# Designing an antibody against a Plexin-A4 IPT/TIG domain

The target is an IPT/TIG domain of mouse Plexin-A4, a semaphorin receptor. The site is mostly loops, with a small contribution from strands, and the binder is an antibody Fv. All structures here are models, and every outcome is computed from them rather than measured.

Target: PRITEIIPVTGPREGGTKVTIRGENLGLEFRDIASHVKVAGVECSPLVDGYIPAEQIVCEMGEAKPSQHAGFVEICVAVCRPEFMARSSQLYYFM

Starting design: VH: EVQLLESGGGLVQPGGSLRLSCAASGFSIEDYVLAWVRQAPGKGLEWVSLLLNDDDQIYYADSVKGRFTISRDNSKNTLFLQMNRLRVEDTAVYFCVRMSVENGVFDFLWGRGTLVTVSS VL: DIQMTQSPSTLSASVGDRVTMTCRASQTVNNLLAWYQQKPGKAPKLLIYQASNLQSGIPSRFSGSGSGTEFTLTISSLQPDDVATYYCQQMNHYMTFGLGTKVEIK

The predicted pose of the binder on its target:
Amino acid sequence: PRITEIIPVTGPREGGTKVTIRGENLGLEFRDIASHVKVAGVECSPLVDGYIPAEQIVCEMGEAKPSQHAGFVEICVAVCRPEFMARSSQLYYFM
Amino acid sequence: EVQLLESGGGLVQPGGSLRLSCAASGFSIEDYVLAWVRQAPGKGLEWVSLLLNDDDQIYYADSVKGRFTISRDNSKNTLFLQMNRLRVEDTAVYFCVRMSVENGVFDFLWGRGTLVTVSS
Amino acid sequence: DIQMTQSPSTLSASVGDRVTMTCRASQTVNNLLAWYQQKPGKAPKLLIYQASNLQSGIPSRFSGSGSGTEFTLTISSLQPDDVATYYCQQMNHYMTFGLGTKVEIK
Repeated sequence: PRITEIIPVTGPREGGTKVTIRGENLGLEFRDIASHVKVAGVECSPLVDGYIPAEQIVCEMGEAKPSQHAGFVEICVAVCRPEFMARSSQLYYFM
Repeated sequence: EVQLLESGGGLVQPGGSLRLSCAASGFSIEDYVLAWVRQAPGKGLEWVSLLLNDDDQIYYADSVKGRFTISRDNSKNTLFLQMNRLRVEDTAVYFCVRMSVENGVFDFLWGRGTLVTVSS
Repeated sequence: DIQMTQSPSTLSASVGDRVTMTCRASQTVNNLLAWYQQKPGKAPKLLIYQASNLQSGIPSRFSGSGSGTEFTLTISSLQPDDVATYYCQQMNHYMTFGLGTKVEIK
């Protein structure tokens, strides 16, 4: 799997932002990606109606701790092993 | 008195090693994003490494991957940069940087820098 | 990696002049663009974050504009204290600095 774009790249610490993650090989069905989507170390809950097989994940941000400022998006496709994980090149910033 | 103080720079031959330290005071380093940024004499700034506040996300510039290692010791409130297999082009002032975002405002705290000279 | 191109390399102007400098990114950085001022022997000082937001304590004669790939820093009335090198930094894909614009008084 590969992440090519994150939209948006900022959001409030309180959570609730819907983050679109675009890429390649992002699973064949929703359950492949549902167990591990993190944005800057914070759980981002995947939304089934935003999922496009292989291409797109949409998730809703949880609340960030005061010590969390920025980080990469990480996803697992089916299992959390290195060959089935992707990490973004973009940073997401809590504002 | 919130500050960062770098040490450990000096003169070293190509192929050698140095370990830089960055002592933080007035705050806990575990709560912040930490970085090393370097500047060659008379040149611009270059990002070297980024240590995110949850420790499982470390990043290196391609020019230093496999040679440099960023780490921290929270009990000593100190950030480190281990530099191995040094090259002449690694000659620079190395700055320790703290980054945070507070209430929608970016905050960057810079140390004074420490000079590393790599020459025969 | 994103390349940041600053122009001009050197800018010479008189006290009181309006000066502008540009920063171009090889691909979009959205608004995640910062401007820094650096004087010799000192660490860089943040002037502008997110393309246009003035950092606390920075004089209002500094302003930033742009988004995507093209950005401008403006000093509305150049002062002697503004003699420095100015760097842009993108923060969208990791962090990359431009090579700087050196500002001097004529």

Numbering runs sequentially along each chain, following no antibody convention. Initially, the heavy chain addresses target Ser67 to Phe72 and reaches Tyr93 and Met95, while the light chain covers target Val9 and Ser89 to Tyr93. Each candidate is built on, and compared with, the best design so far: the incumbent.

## Candidate 1

Heavy Leu52Ser and Asp54Ser, both in CDR-H2, give a poorer predicted binder. Both serines hydrogen-bond to target backbone, but heavy Leu52's packing against target Gly71 and Phe72 disappears. The polar gains may not repay that lost nonpolar cover.

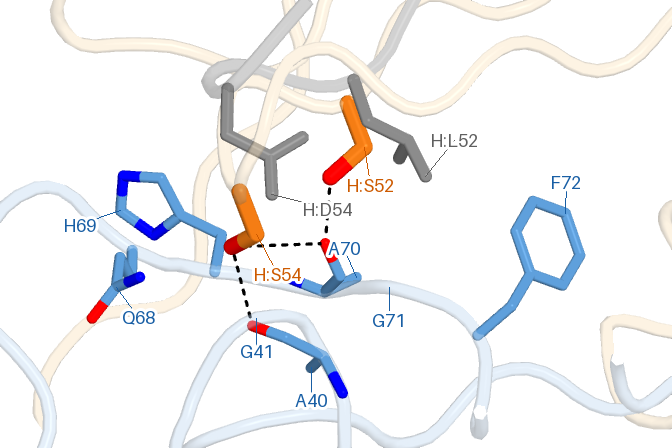
Heavy Leu52Ser and Asp54Ser near target Ala40, Ala70 and Phe72, with old side chains gray, new ones orange and target residues blue. Throughout, dashed lines are the polar contacts of just the one model drawn; only those that persist from model to model count as bonds in the text.

## Candidate 2

With heavy Val33Ala (CDR-H1), heavy Ser100Gly (CDR-H3) and light Tyr94Phe (CDR-L3), the design ranks far worse. Both heavy swaps withdraw packing from target His69, and light Phe94 stops packing against target Ser89. The pose shifts, perhaps because His69 has lost support.

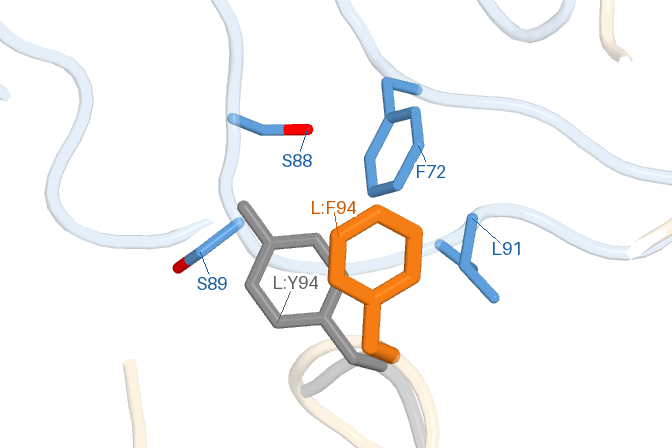
Light Tyr94Phe beside target Phe72 and Ser89.

## Candidate 3

The predicted effect of heavy Leu52Pro, heavy Ser100Leu and light Asn30Ser (CDR-L1) is strongly negative. Heavy Pro52 keeps target Phe72 but loses Gly71, heavy Leu100 still meets target His69, and light Ser30 loses a marginal contact. Backbone hydrogen bonds to target Arg13 and Leu91 vanish elsewhere, suggesting disturbed loop geometry.

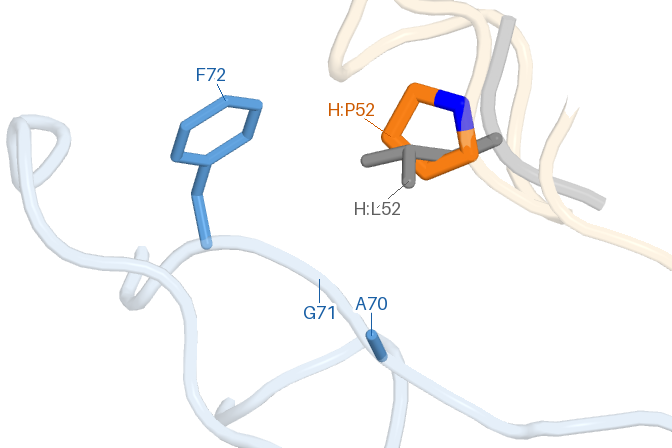
Heavy Leu52Pro beside target Gly71 and Phe72.

## Candidate 4

Heavy Gln57Tyr (CDR-H2) with light Asn92Thr (CDR-L3) is predicted to be harmless, ranking about level, and the incumbent stays. The tyrosine leaves target Phe72 to pack against Ala40 and bond to Gly41's backbone. The threonine loses the hydrogen bond to target Gln90. Gains and losses seem to cancel.

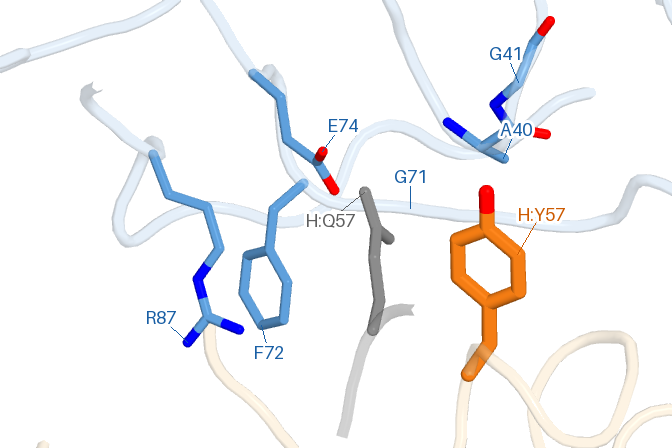
Heavy Gln57Tyr among target Ala40, Gly41 and Phe72.

## Candidate 5

Light Leu32Phe (CDR-L1) and Tyr94Trp make a much poorer predicted binder. Both larger rings keep the old contacts, and light Phe32 adds target Thr10. However, light Asn92 loses its bond to target Gln90, and heavy Gln57 its packing against target Phe72. The added bulk may displace its neighbors.

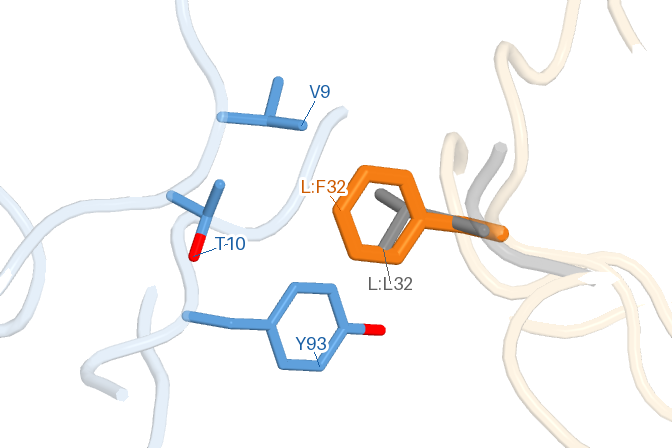
Light Leu32Phe beside target Val9, Thr10 and Tyr93.

## Candidate 6

Heavy Asn53Leu (CDR-H2) plus light Asn92Glu ranks worse. The glutamate preserves the bonds to target Gln90 and Leu91. The leucine rests against target Gln68 but cannot replace asparagine's hydrogen bond to the backbone of target Ser67, the likelier cost.

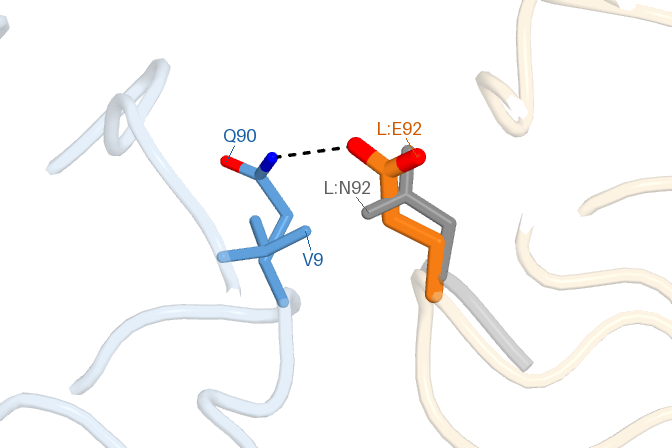
Light Asn92Glu near target Val9 and Gln90.

## Candidate 7

Light Asn30Gln, Asn92Tyr and Met95Trp (CDR-L3) yield a better predicted binder, the new incumbent. Light Tyr92 trades a hydrogen bond to target Gln90 for packing against Val9 and Gln90, keeping the backbone pairing with Leu91. Where methionine only grazed target Tyr93, light Trp95 hydrogen-bonds to it and lies against target Leu91. Light Gln30 stays peripheral, so the aromatics plausibly help by filling underused space.

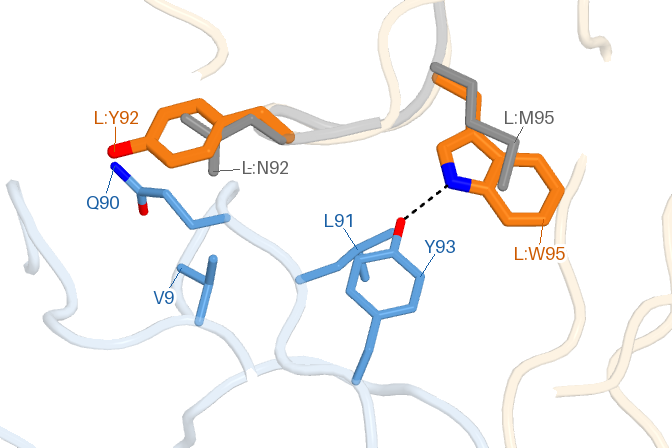
Light Asn92Tyr and Met95Trp with target Val9, Gln90, Leu91 and Tyr93.

## Candidate 8

Heavy Asn53Gly with the reversion light Trp95Met is predicted to be very harmful. In the incumbent, heavy Asn53 bonds to the backbone of target Ala40 and Ala70, which glycine fails to do. Methionine surrenders the tryptophan's hold on target Leu91 and Tyr93. Either loss could dominate.

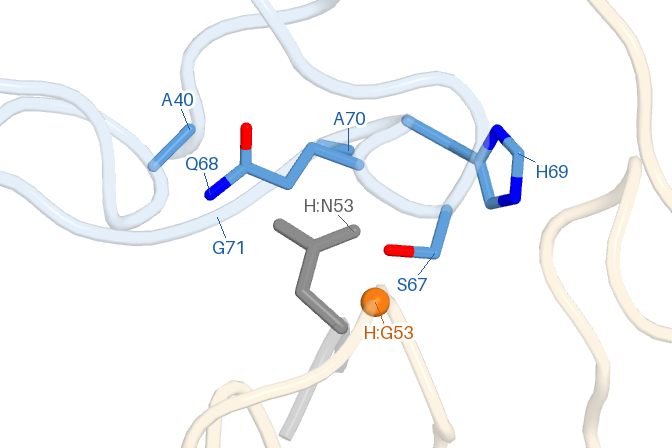
Heavy Asn53Gly near target Ala40, His69 and Ala70.

## Candidate 9

For heavy Leu52Phe, Ile58Phe (CDR-H2) and Ser100Tyr, the predicted effect is negative. Heavy Phe52 extends its packing to target Leu91, and heavy Tyr100 retains target His69. But heavy 58 loses its backbone bond to target Arg87, and heavy Gln57 its bond to target Phe72. The rings may crowd CDR-H2 out of position.

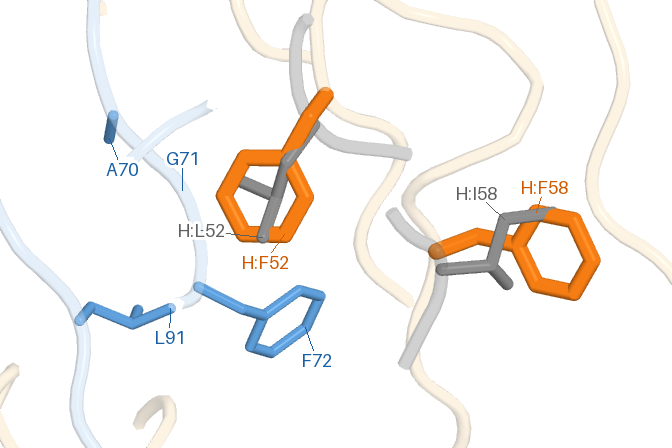
Heavy Leu52Phe and Ile58Phe, with target Ala70, Gly71, Phe72 and Leu91.

## Candidate 10

Heavy Tyr32Ile (CDR-H1) and Asn53Lys rank much worse. Heavy 32 only skims target His69 either way. Lysine loses the bonds to target Ala40 and Ala70, and heavy Asp31's backbone lets go of target His69. A short amide seems better suited to this exposed backbone than a long cation.

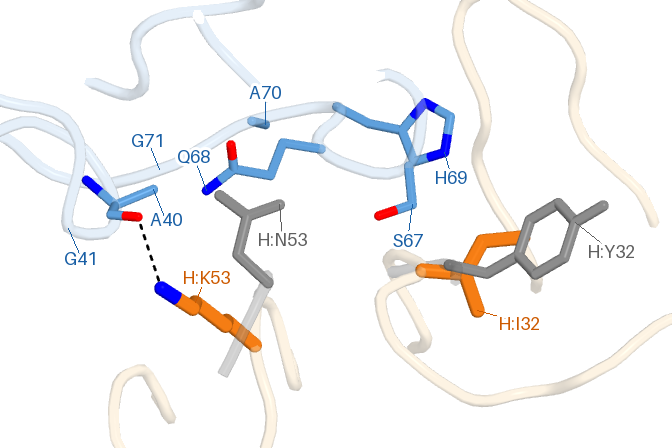
Heavy Asn53Lys and Tyr32Ile near target Ala40, His69 and Ala70.

## Candidate 11

Heavy Gly104Val (CDR-H3) and light His93Asn (CDR-L3) are together predicted to be harmful. Valine turns a glancing contact with target Met95 into packing, while asparagine reproduces histidine's bond and packing with target Ser89. The contacts do not explain the decline.

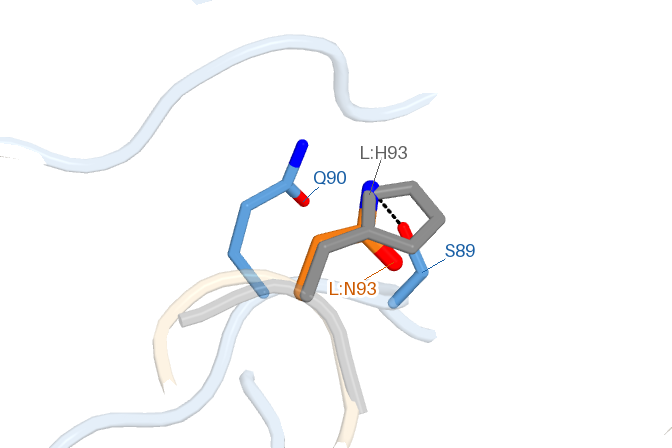
Light His93Asn beside target Ser89 and Gln90.

## Candidate 12

Heavy Gly104Leu with light Met91Trp (CDR-L3) is a far poorer predicted binder. Leucine gains packing against target Met95, and tryptophan keeps methionine's packing and backbone bond with target Tyr93. Yet the pose shifts, and heavy Leu52 leaves target Gly71 and Phe72. There may be too little room for this bulk.

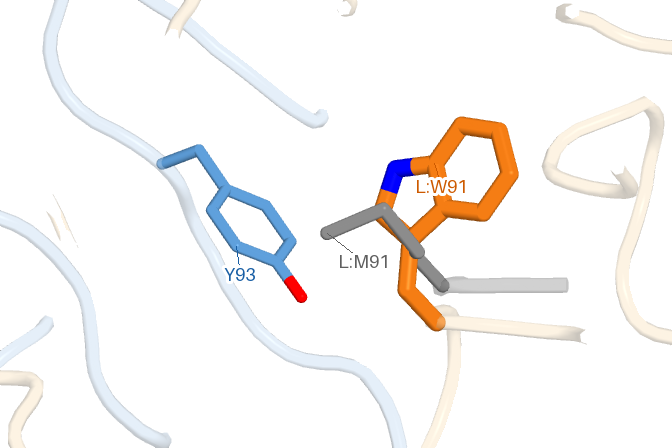
Light Met91Trp against target Tyr93.

## Candidate 13

After heavy Asp31Thr (CDR-H1) and Gln57Trp, the design ranks worse. Threonine maintains the contacts with target Ser67 and His69. Tryptophan lies against target Phe72 and Glu74 but gives up Gly71 and the bond to Phe72's backbone. Unlike the earlier tyrosine, it forms no substitute hydrogen bond, which may matter.

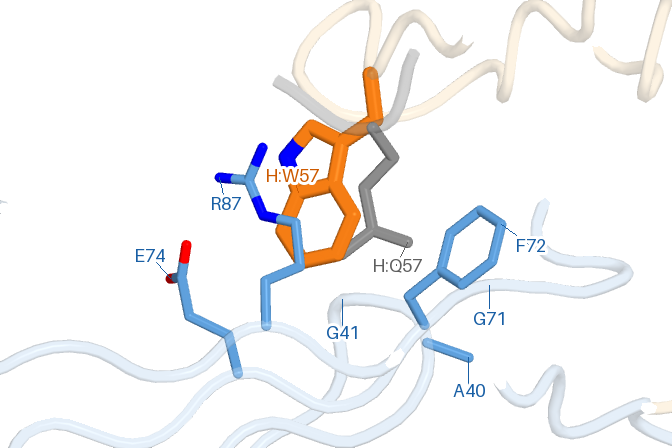
Heavy Gln57Trp near target Gly71, Phe72 and Glu74.

## Candidate 14

Heavy Val33Met and light His93Thr have a positive predicted effect, and both enter the incumbent. Methionine, like the valine in this background, only brushes target His69 and Ala70. Threonine loses the hydrogen bond to target Ser89 but fits against both Ser89 and Gln90, and heavy Tyr59 regains target Phe72. Better packing may outweigh the lost bonding, which includes light Tyr94's backbone pairing with target Ser89.

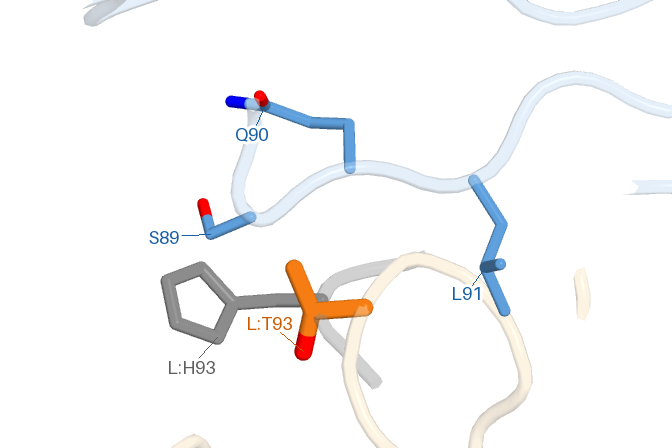
Light His93Thr beside target Ser89 and Gln90.

## Candidate 15

Heavy Asn103Ser (CDR-H3) and light Tyr92Met are predicted to be strongly harmful. Serine loses only a faint contact with target Met95, and methionine keeps tyrosine's partners, target Val9, Gln90 and Leu91. A flat ring may fit better than a flexible chain, but the contacts leave so large a drop unexplained.

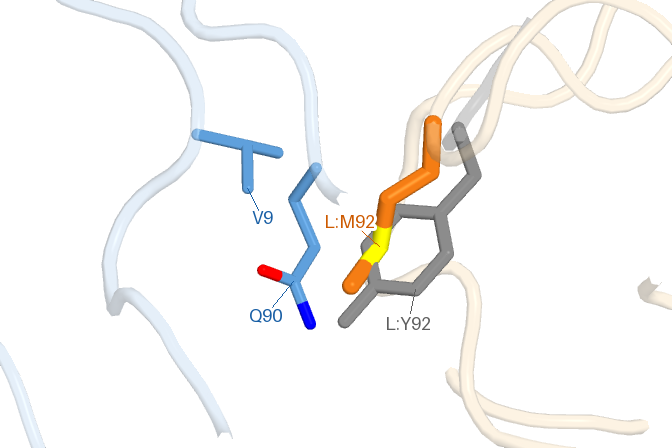
Light Tyr92Met near target Val9 and Gln90.

## Candidate 16

Heavy Asp56Ser (CDR-H2) with light Tyr94Arg ranks better and becomes the incumbent. Arginine makes only slight contact with target Phe72, where tyrosine packed. Serine removes a negative charge near target Glu74, although the aspartate had no steady contact. Heavy Gln57 now bonds to that glutamate, and light Trp95 settles against target Tyr93. Reduced repulsion is a plausible explanation, though neither swap is tested alone.

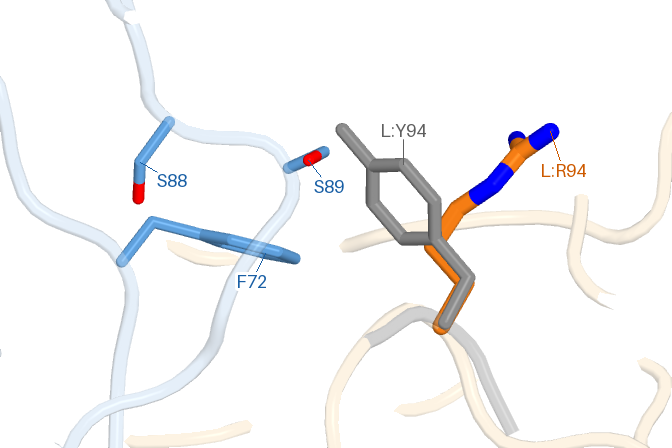
Light Tyr94Arg near target Phe72 and Ser89.

## The resulting design

Candidate 16 is the best overall, a far better predicted binder than the start, with a confidently modelled interface. It carries heavy Val33Met and Asp56Ser, and light Asn30Gln, Asn92Tyr, His93Thr, Tyr94Arg and Met95Trp.

Final design: VH: EVQLLESGGGLVQPGGSLRLSCAASGFSIEDYMLAWVRQAPGKGLEWVSLLLNDDSQIYYADSVKGRFTISRDNSKNTLFLQMNRLRVEDTAVYFCVRMSVENGVFDFLWGRGTLVTVSS VL: DIQMTQSPSTLSASVGDRVTMTCRASQTVQNLLAWYQQKPGKAPKLLIYQASNLQSGIPSRFSGSGSGTEFTLTISSLQPDDVATYYCQQMYTRWTFGLGTKVEIK

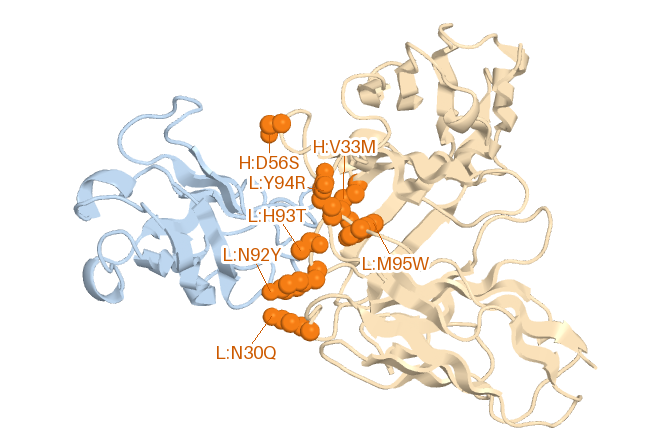
The whole final complex, target pale blue and binder pale orange, with side chains that differ from the start as orange spheres.

## What this target wants

Because swaps always come in groups, individual preferences are inferences. On the light chain, the predictions favor aromatics at 92 and 95, covering target Val9, Gln90, Leu91 and Tyr93, with a compact threonine at 93 against target Ser89 and Gln90. Light Leu32 and Met91 supply aliphatic packing against target Tyr93, while light 94 need not be aromatic.

On the heavy chain, they favor leucine at 52 against target Phe72, and the amides of Asn53 and Gln57 bonding to exposed target backbone. Met33 and a small Ser100 support target His69, while heavy Val101 and Phe106 provide nonpolar cover for target Met95. A neutral heavy 56 appears to suit the neighborhood of target Glu74.

The predictions argue against replacing heavy Leu52 or Asn53, stripping support from target His69, and adding bulk at heavy 100 and 104 or light 32 and 91. Extra contact seems most useful when it leaves the neighboring loops well seated.